The target is a bacterial DUF86 domain-containing protein: MGQRESNLLWLRDMLDHILSCQQQLEWTTDSQAVHVLTEVMLRDLDRCQRLCQGIHRRAEQHATAV

The starting antibody Fv, numbered sequentially along each chain, is: VH: QVQLVQSGAEVKKPGSSVKVSCKASGYSFTGSFIHWVRQAPGQGLEWMGIINGFSGTTYYNQRFKGRVTITADESTSTAYMELSSLRSEDTAVYYCARESNSSLALAYWGQGTLVTVSS VL: DIVMTQTPLSLSVTPGQPASISCRSSQSLLMIKQNTFLHWYLQKPGQSPQLLIYKASNRASGVPDRFSGSGSGTDFTLKISRVEAEDVGVYYCMQDLDFPETFGQGTKLEIK

In silico complex, binder last:
């Protein structure tokens, strides 16, 4: 599997997990659970940003080389 | 209390494979990212790859040319790293490590597993 | 791949004196929200690595305040204000901004 394909799979994983956490937030008001779910979502969002930045940078490098 | 306990030292011949285990306790394994890092004798740390313990999705350092396979068994809270087509330069201590959610850095490390590759 | 270059590769320091370790990345480690994906680890003799500093300047739990990190972009520094005997080992910087994640070569700290 190529590097770009692996990055996209990781991006999908993070987005799927964020959605799952959001769905759980619809059902819980427990402050401990909300804290844990939002902490995990922030972690996943952080990884999404890094993945997107990497994909963007490599696309920019390819465009300037062509 | 987060603990990562690795399998014992191994002696291997060139061309064979090794599979190192990393058992996690004291936290939810499913929500964690597990990294593998190796260290050749007298050398620095080298990142091998990562697995998402939830989905099983991996990313490998291409330096290993497809020789590394990282897997996870959610039911036993155990991650595995398999390195194939072993060479003498693969002699190293292999570590598993886990990110903490607060730092997003490798806050928890296994004890290391020495793999010796010799003829 | 982002290359991490540490200097010096070794240090000999008299106890109680300061020490400083530099780390330079081949690409900026800043992200849009100004998080810096640079971490420092210490590996004491015979031990696994331990996290010292995360995101350039944050001390990990249990790390003494004599350790501090600074820098942004491509140039980072780890400082020890007063070196103690327990600080011996190899210090590694590490980036996790982009895959593959990468370590510097390490800086060995010894006591004179």
């Amino acid at each position: 599997m190529g590097q770009r394909e692996s990055n996209l799979l990781w991006l999908r994983d993070m987005l799927d997990h964020i959605l799952s956490c959001q769905q759980q937030l619809e059902w819980t008001t427990d402050s401990q659970a909300v804290h844990v779910l939002t902490e995990v979502m922030l972690r996943d969002l952080d990884r999404c940003q890094r993945l997107c930045q990497g994909i963007h940078r490599r696309a920019e490098q390819h465009a300037t080389a062509v | 209390q987060v603990q990562l306990v690795q399998s014992g030292a191994e002696v291997k011949k060139p061309g064979s494979s090794v599979k190192v285990s990393c058992k996690a306790s004291g936290y939810s394994f499913t929500g964690s990212f597990i990294h593998w890092v190796r260290q050749a004798p007298g050398q620095g740390l080298e990142w091998m790859g990562i697995i998402n313990g939830f989905s099983g999705t991996t990313y490998y350092n291409q330096r290993f040319k497809g020789r590394v396979t990282i897997t996870a068994d959610e039911s036993t809270s155990t991650a595995y790293m398999e390195l194939s087509s072993l060479r003498s330069e693969d002699t190293a201590v292999y570590y598993c490590a886990r990110e903490s959610n607060s730092s997003l850095a490798l806050a928890y490390w296994g004890q290391g597993t020495l793999v010796t590759v010799s003829s | 791949d982002i290359v991490m270059t540490q200097t010096p590769l070794s240090l000999s320091v008299t106890p109680g004196q300061p020490a400083s370790i530099s780390c330079r990345s081949s690409q900026s480690l800043l992200m849009i929200k100004q998080n810096t994906f640079l971490h420092w680890y210490l590996q004491k003799p015979g031990q696994s690595p331990q996290l010292l500093i995360y995101k350039a300047s944050n001390r990990a739990s249990g790390v003494p305040d004599r350790f501090s990190g600074s820098g942004s972009g491509t140039d980072f520094t780890l400082k020890i204000s007063r070196v103690e005997a327990e600080d011996v080992g190899v210090y590694y910087c590490m980036q996790d901004l982009d895959f593959p994640e990468t370590f510097g070569q390490g800086t060995k700290l010894e006591i004179k």

All structures, and the effects of all mutations, are computed predictions rather than measurements.

The first mutant pairs heavy Y59L with heavy L104N, and predicted binding moves downward. Heavy Tyr59 hydrogen-bonds to target Gln3 and lies against Ser6 and Trp10, whereas leucine keeps only Ser6. Heavy Leu104 rests on target Arg43 and Asp46, which asparagine merely grazes. Either loss of packing could be responsible, and the start remains the running best.

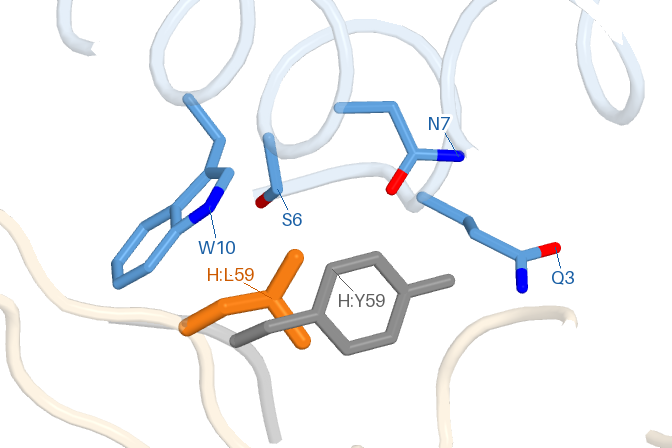
Heavy Y59L is shown with the old side chain in gray, the new one in orange, and target Gln3, Ser6, Asn7 and Trp10 in blue. Only one of the repeated predictions is pictured each time, with dashes for its possible hydrogen bonds; the discussion ignores those that don't recur across predictions.

For heavy Y59N with light P100Y, the predicted consequence is weaker binding. The mutations remove the heavy Tyr59 ring from target Trp10 and enlarge light Pro100, which only brushes target Gln3. The mutant cannot be placed reliably on the target, so there are no new contacts to interpret.

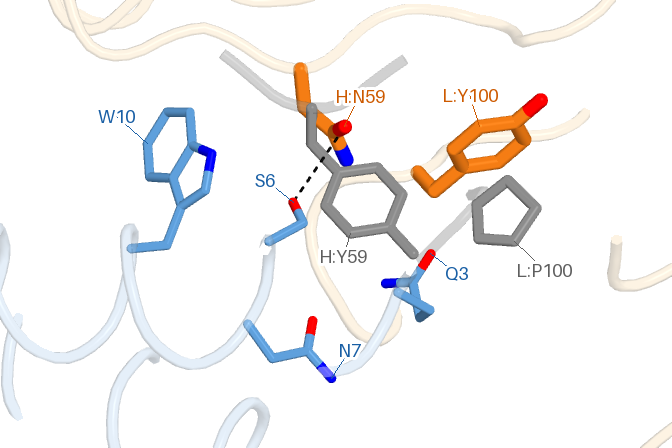
Heavy Y59N and light P100Y appear with target Gln3, Ser6, Asn7 and Trp10.

Heavy N52M and heavy N101D are made together, and the outcome is a decline in modelled binding. Heavy Asn52 touches target Trp10, and methionine extends this to Met14 and His17. At heavy 101, aspartate turns a hydrogen bond with target Arg43 into a salt bridge, but also sits against target Glu39. Repulsion between the acids may outweigh the gains, though neither mutation is tested alone.

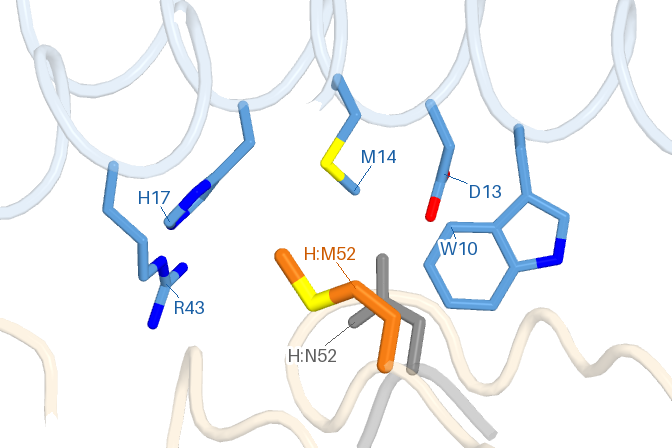
Heavy N52M is drawn among target Trp10, Asp13, Met14, His17 and Arg43.

With heavy T58V, predicted binding stays about level. Threonine and valine both hydrogen-bond to target Trp10 through the backbone, which probably explains why the swap matters little. The mutation is not kept.

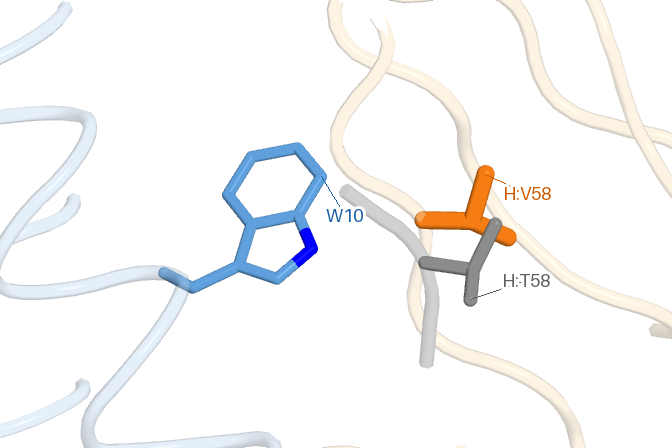
Heavy T58V is shown beside target Trp10.

When heavy N52Y, heavy L104H and light M31D are combined, binding is expected to hold roughly steady. Heavy Tyr52 reaches beyond target Trp10 to hydrogen-bond with His17 and Asp44. Heavy His104 preserves leucine's packing and adds a hydrogen bond to target Asp46. Light Asp31, however, trades methionine's packing against target Gln49 and Arg50 for a hydrogen bond to Gln49, and brings negative charge near Asp46. Gains and costs may cancel, and the start stays the running best.

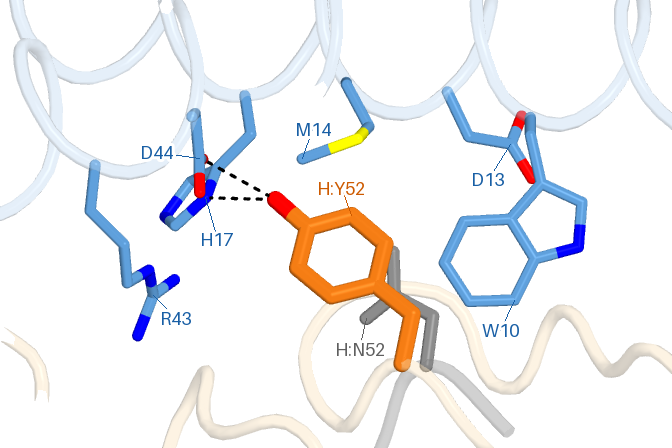
Heavy N52Y appears with target Trp10, Asp13, Met14, His17 and Asp44.

The next change is heavy T58M with light F99E, and the result is poorer predicted binding. Light Phe99 normally nestles against target Trp10, Arg47 and Leu51, but the mutant has no dependable structure for comparison. Since heavy 58 binds through its backbone and tolerates valine, replacing the ring with a charge is the likelier cause.

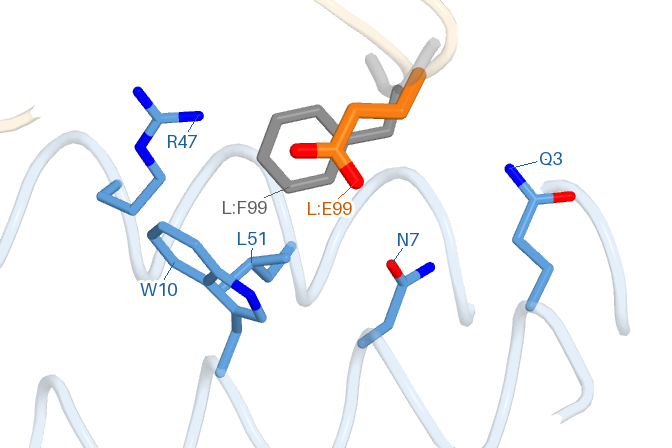
Light F99E is shown with target Gln3, Asn7, Trp10, Arg47 and Leu51.

Heavy F33V, S55T and Y59R together send predicted binding sharply downward. Beforehand, heavy Phe33 contacts target Trp10, Met14 and Arg43, heavy Ser55 hydrogen-bonds to target Asp13, and heavy Tyr59 also borders target Trp10. Afterward, the binder's position is uncertain. Stripping both rings from around the tryptophan is a plausible explanation.

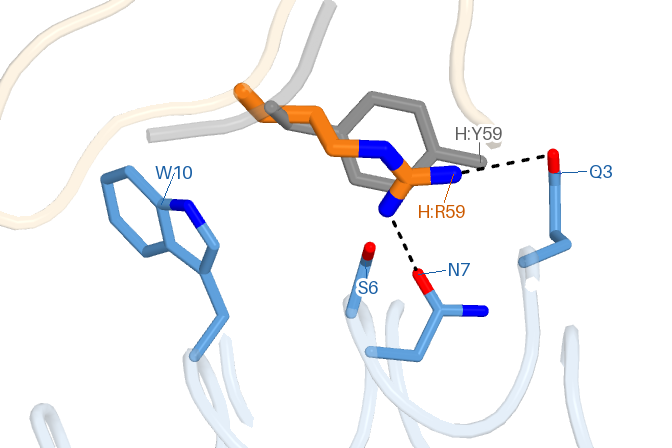
Heavy Y59R is drawn near target Gln3, Ser6, Asn7 and Trp10.

For heavy F54W, heavy S102I and light D96N, the prediction is that binding improves. Heavy Phe54 leans on target His17, and the broader tryptophan covers Asp16 too. Heavy Ile102, like the serine before it, only skims target Glu39. Light Asn96 gives up aspartate's salt bridge to target Arg50 but retains the backbone hydrogen bond, while light Asp98 gains a salt bridge to target Arg57. The wider aromatic surface may help, but the credit cannot be divided. All three mutations enter the running best.

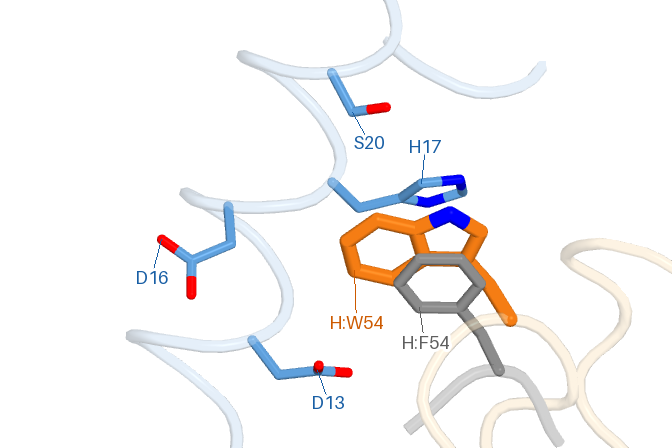
Heavy F54W appears with target Asp13, Asp16, His17 and Ser20.

This design then receives heavy T57H, light M31W and light F99Q, and the outcome is a large decline in computed binding. Heavy His57 keeps threonine's hydrogen bond to target Asp13, and light Trp31 exchanges contact with target Arg50 for His56. Light Gln99 touches target Arg50 but abandons Trp10, Arg47 and Leu51, suggesting again that a polar side chain suits this patch poorly. Heavy Phe33 and Asn101 also lose interactions with target Arg43. None of the mutations is retained.

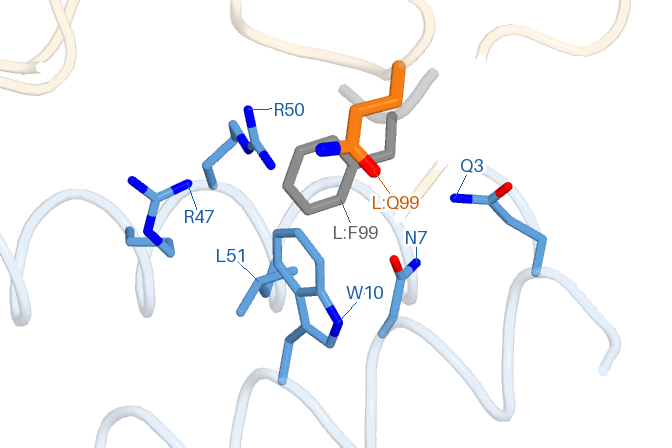
Light F99Q is shown among target Trp10, Arg47, Arg50 and Leu51.

With light F37Y alone, predicted binding moves upward. The ring still lies against target Asp46 and Arg50, and its new hydroxyl hydrogen-bonds to Asp46. Adding a polar partner without sacrificing packing probably explains the gain, even though light Asp98 loses its bridge to target Arg57 and light Leu30 its backbone bond to target Gln53. This mutant becomes the running best.

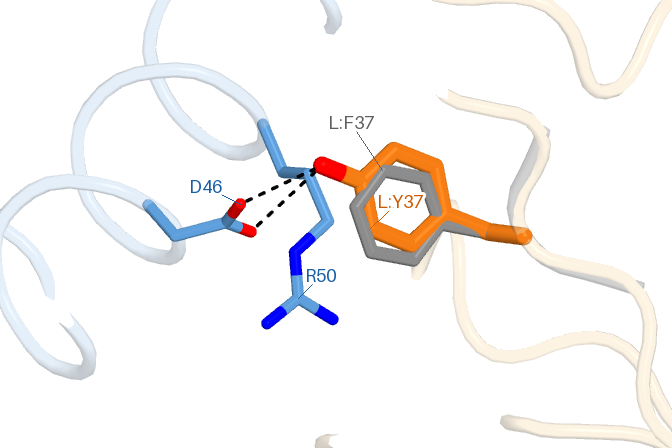
Light F37Y is drawn beside target Asp46 and Arg50.

When heavy I50A, light N96T and light F99Y are combined, binding is predicted to worsen greatly. Heavy Ala50 still touches target Trp10, and light Thr96 keeps the backbone bond to target Arg50. Light Tyr99 gains hydrogen bonds to target Arg50 and Arg58 but leaves Arg47 and Leu51, while heavy Asn52 and Thr57 stop packing against target Trp10. The smaller alanine or the added hydroxyl may disturb the fit around the tryptophan. The running best stands.

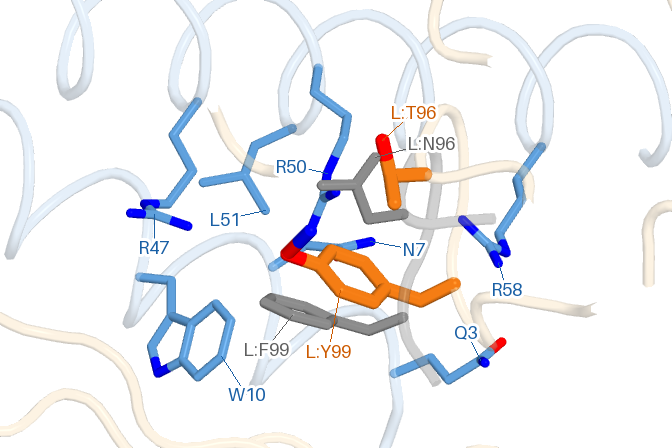
Light F99Y and N96T appear with target Trp10, Arg47, Arg50, Leu51 and Arg58.

Heavy E99R, light M31I and light Y37L are introduced, and the result is a steep fall in predicted binding. Heavy Glu99 forms a salt bridge with target Arg47, so arginine would put like charges together. Leucine at light 37 cannot supply tyrosine's hydrogen bond to target Asp46, and isoleucine reshapes light 31 beside target Gln49, Arg50 and Gln53. These remain possible causes only, because the mutant's placement is unreliable. It is set aside.

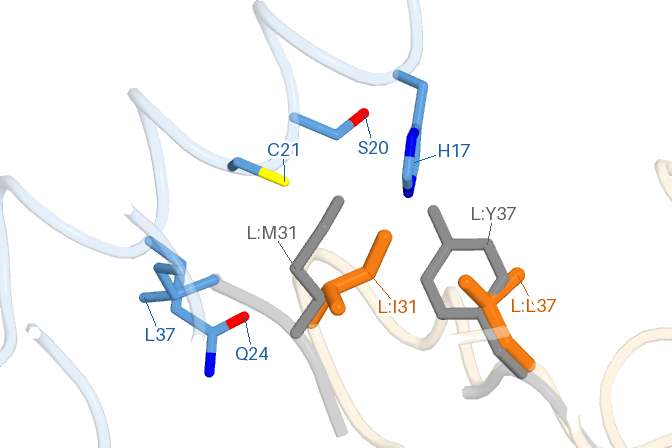
Light M31I and Y37L are shown with the old binder laid onto the new pose, near target His17, Ser20, Cys21, Gln24 and Leu37.

Heavy G31I, heavy F33Y and light L30I take modelled binding far downward. Heavy Ile31 keeps glycine's backbone bond to target Arg43 and adds packing against Val40. Heavy Tyr33 retains phenylalanine's contacts and hydrogen-bonds to target Asp44, while light 30 goes from grazing target Gln53 to bonding with it through the backbone. These apparent gains do not explain the outcome, and the mutations are dropped.

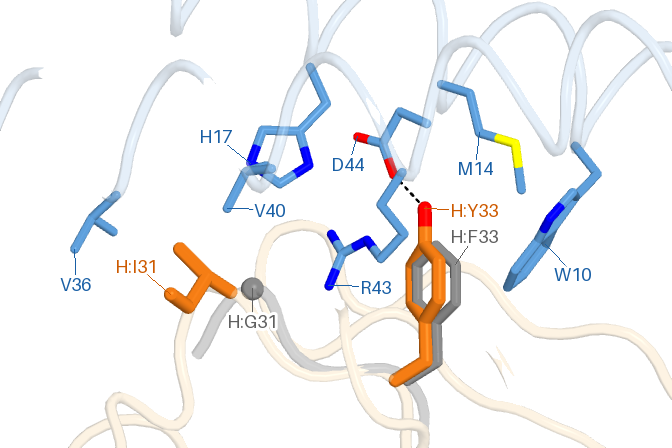
Heavy F33Y and G31I are drawn with target Trp10, Met14, Val40, Arg43 and Asp44.

For heavy G31N with light K33N, the expected consequence is stronger binding. Heavy Asn31 preserves the backbone bond to target Arg43 and reaches Val40. Light Lys33 has no lasting target contact, whereas asparagine rests against target Gln49 and hydrogen-bonds to it. Heavy Tyr59 also gains a hydrogen bond to target Asn7. Isoleucine at heavy 31 reaches target Val40 too, so that contact alone does not guarantee a gain. Both mutations join the running best.

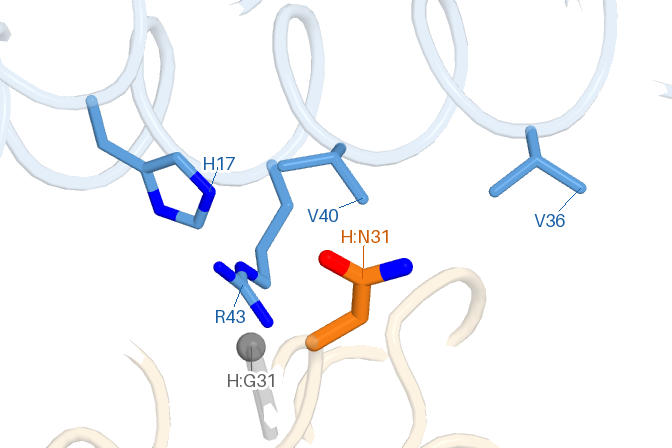
Heavy G31N appears with target His17, Val36, Val40 and Arg43.

Heavy T57M and light N35S are made together, and the outcome is essentially no change in predicted binding. Heavy Met57 keeps threonine's packing against target Leu9, Trp10 and Asp13 but lacks its hydrogen bond to Asp13. Light Ser35 loses asparagine's hydrogen bond to target Asp46. Both bonds may be dispensable because these acids have other partners. Neither mutation is carried forward.

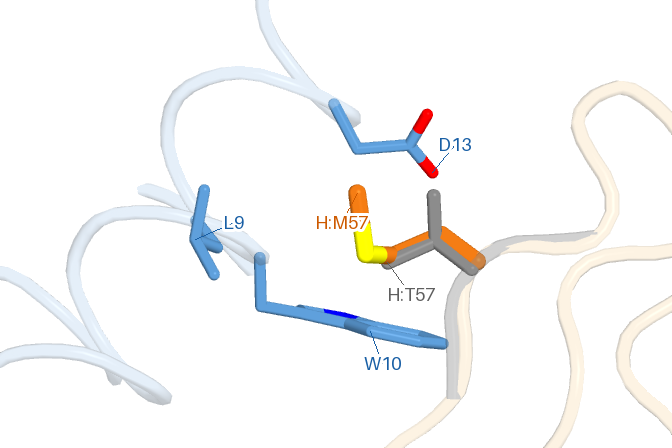
Heavy T57M is shown beside target Leu9, Trp10 and Asp13.

The best design overall carries heavy G31N, F54W and S102I with light K33N, F37Y and D96N. It ranks far above the start in predicted binding, and its interface is modelled with confidence. Its sequence is: VH: QVQLVQSGAEVKKPGSSVKVSCKASGYSFTNSFIHWVRQAPGQGLEWMGIINGWSGTTYYNQRFKGRVTITADESTSTAYMELSSLRSEDTAVYYCARESNISLALAYWGQGTLVTVSS VL: DIVMTQTPLSLSVTPGQPASISCRSSQSLLMINQNTYLHWYLQKPGQSPQLLIYKASNRASGVPDRFSGSGSGTDFTLKISRVEAEDVGVYYCMQNLDFPETFGQGTKLEIK

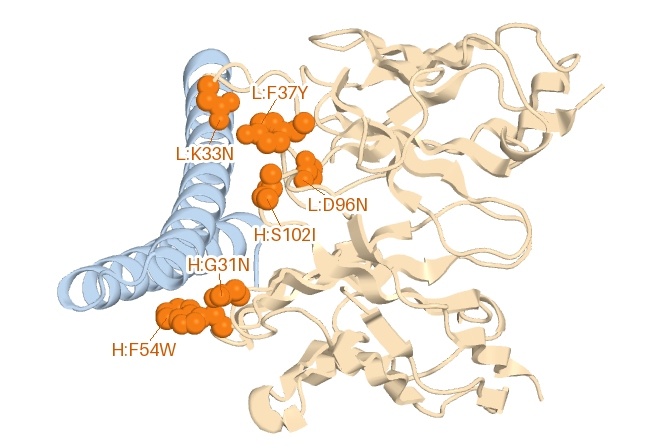
The whole final complex shows the target in pale blue, the binder in pale orange, and side chains that differ from the start as orange spheres.

Against this helical surface, the predictions favor aromatic and nonpolar side chains around target Trp10: heavy Phe33, Ile50 and Tyr59, and light Phe99. Every mutant altering one of these fares worse, although each also carries other mutations. The target's arginines meet acidic partners, with heavy Glu99 and light Glu101 facing target Arg47, and light Asp98 facing target Arg57 and Arg58.

The clearest single preference is tyrosine at light 37, which offers target Asp46 both a ring and a hydroxyl. Supported only in combination are a broad tryptophan at heavy 54, isoleucine at heavy 102, and neutral, polar asparagines at heavy 31, light 33 and light 96. Heavy 57, heavy 58 and light 35 appear to allow some variation.

The predictions argue, more tentatively, against shrinking the side chains around target Trp10 or making them more polar, placing acids beside target Glu39 or Asp46, and pointing a positive charge at target Arg47. They favor extra hydrogen bonds only in some settings, most clearly where the existing packing survives.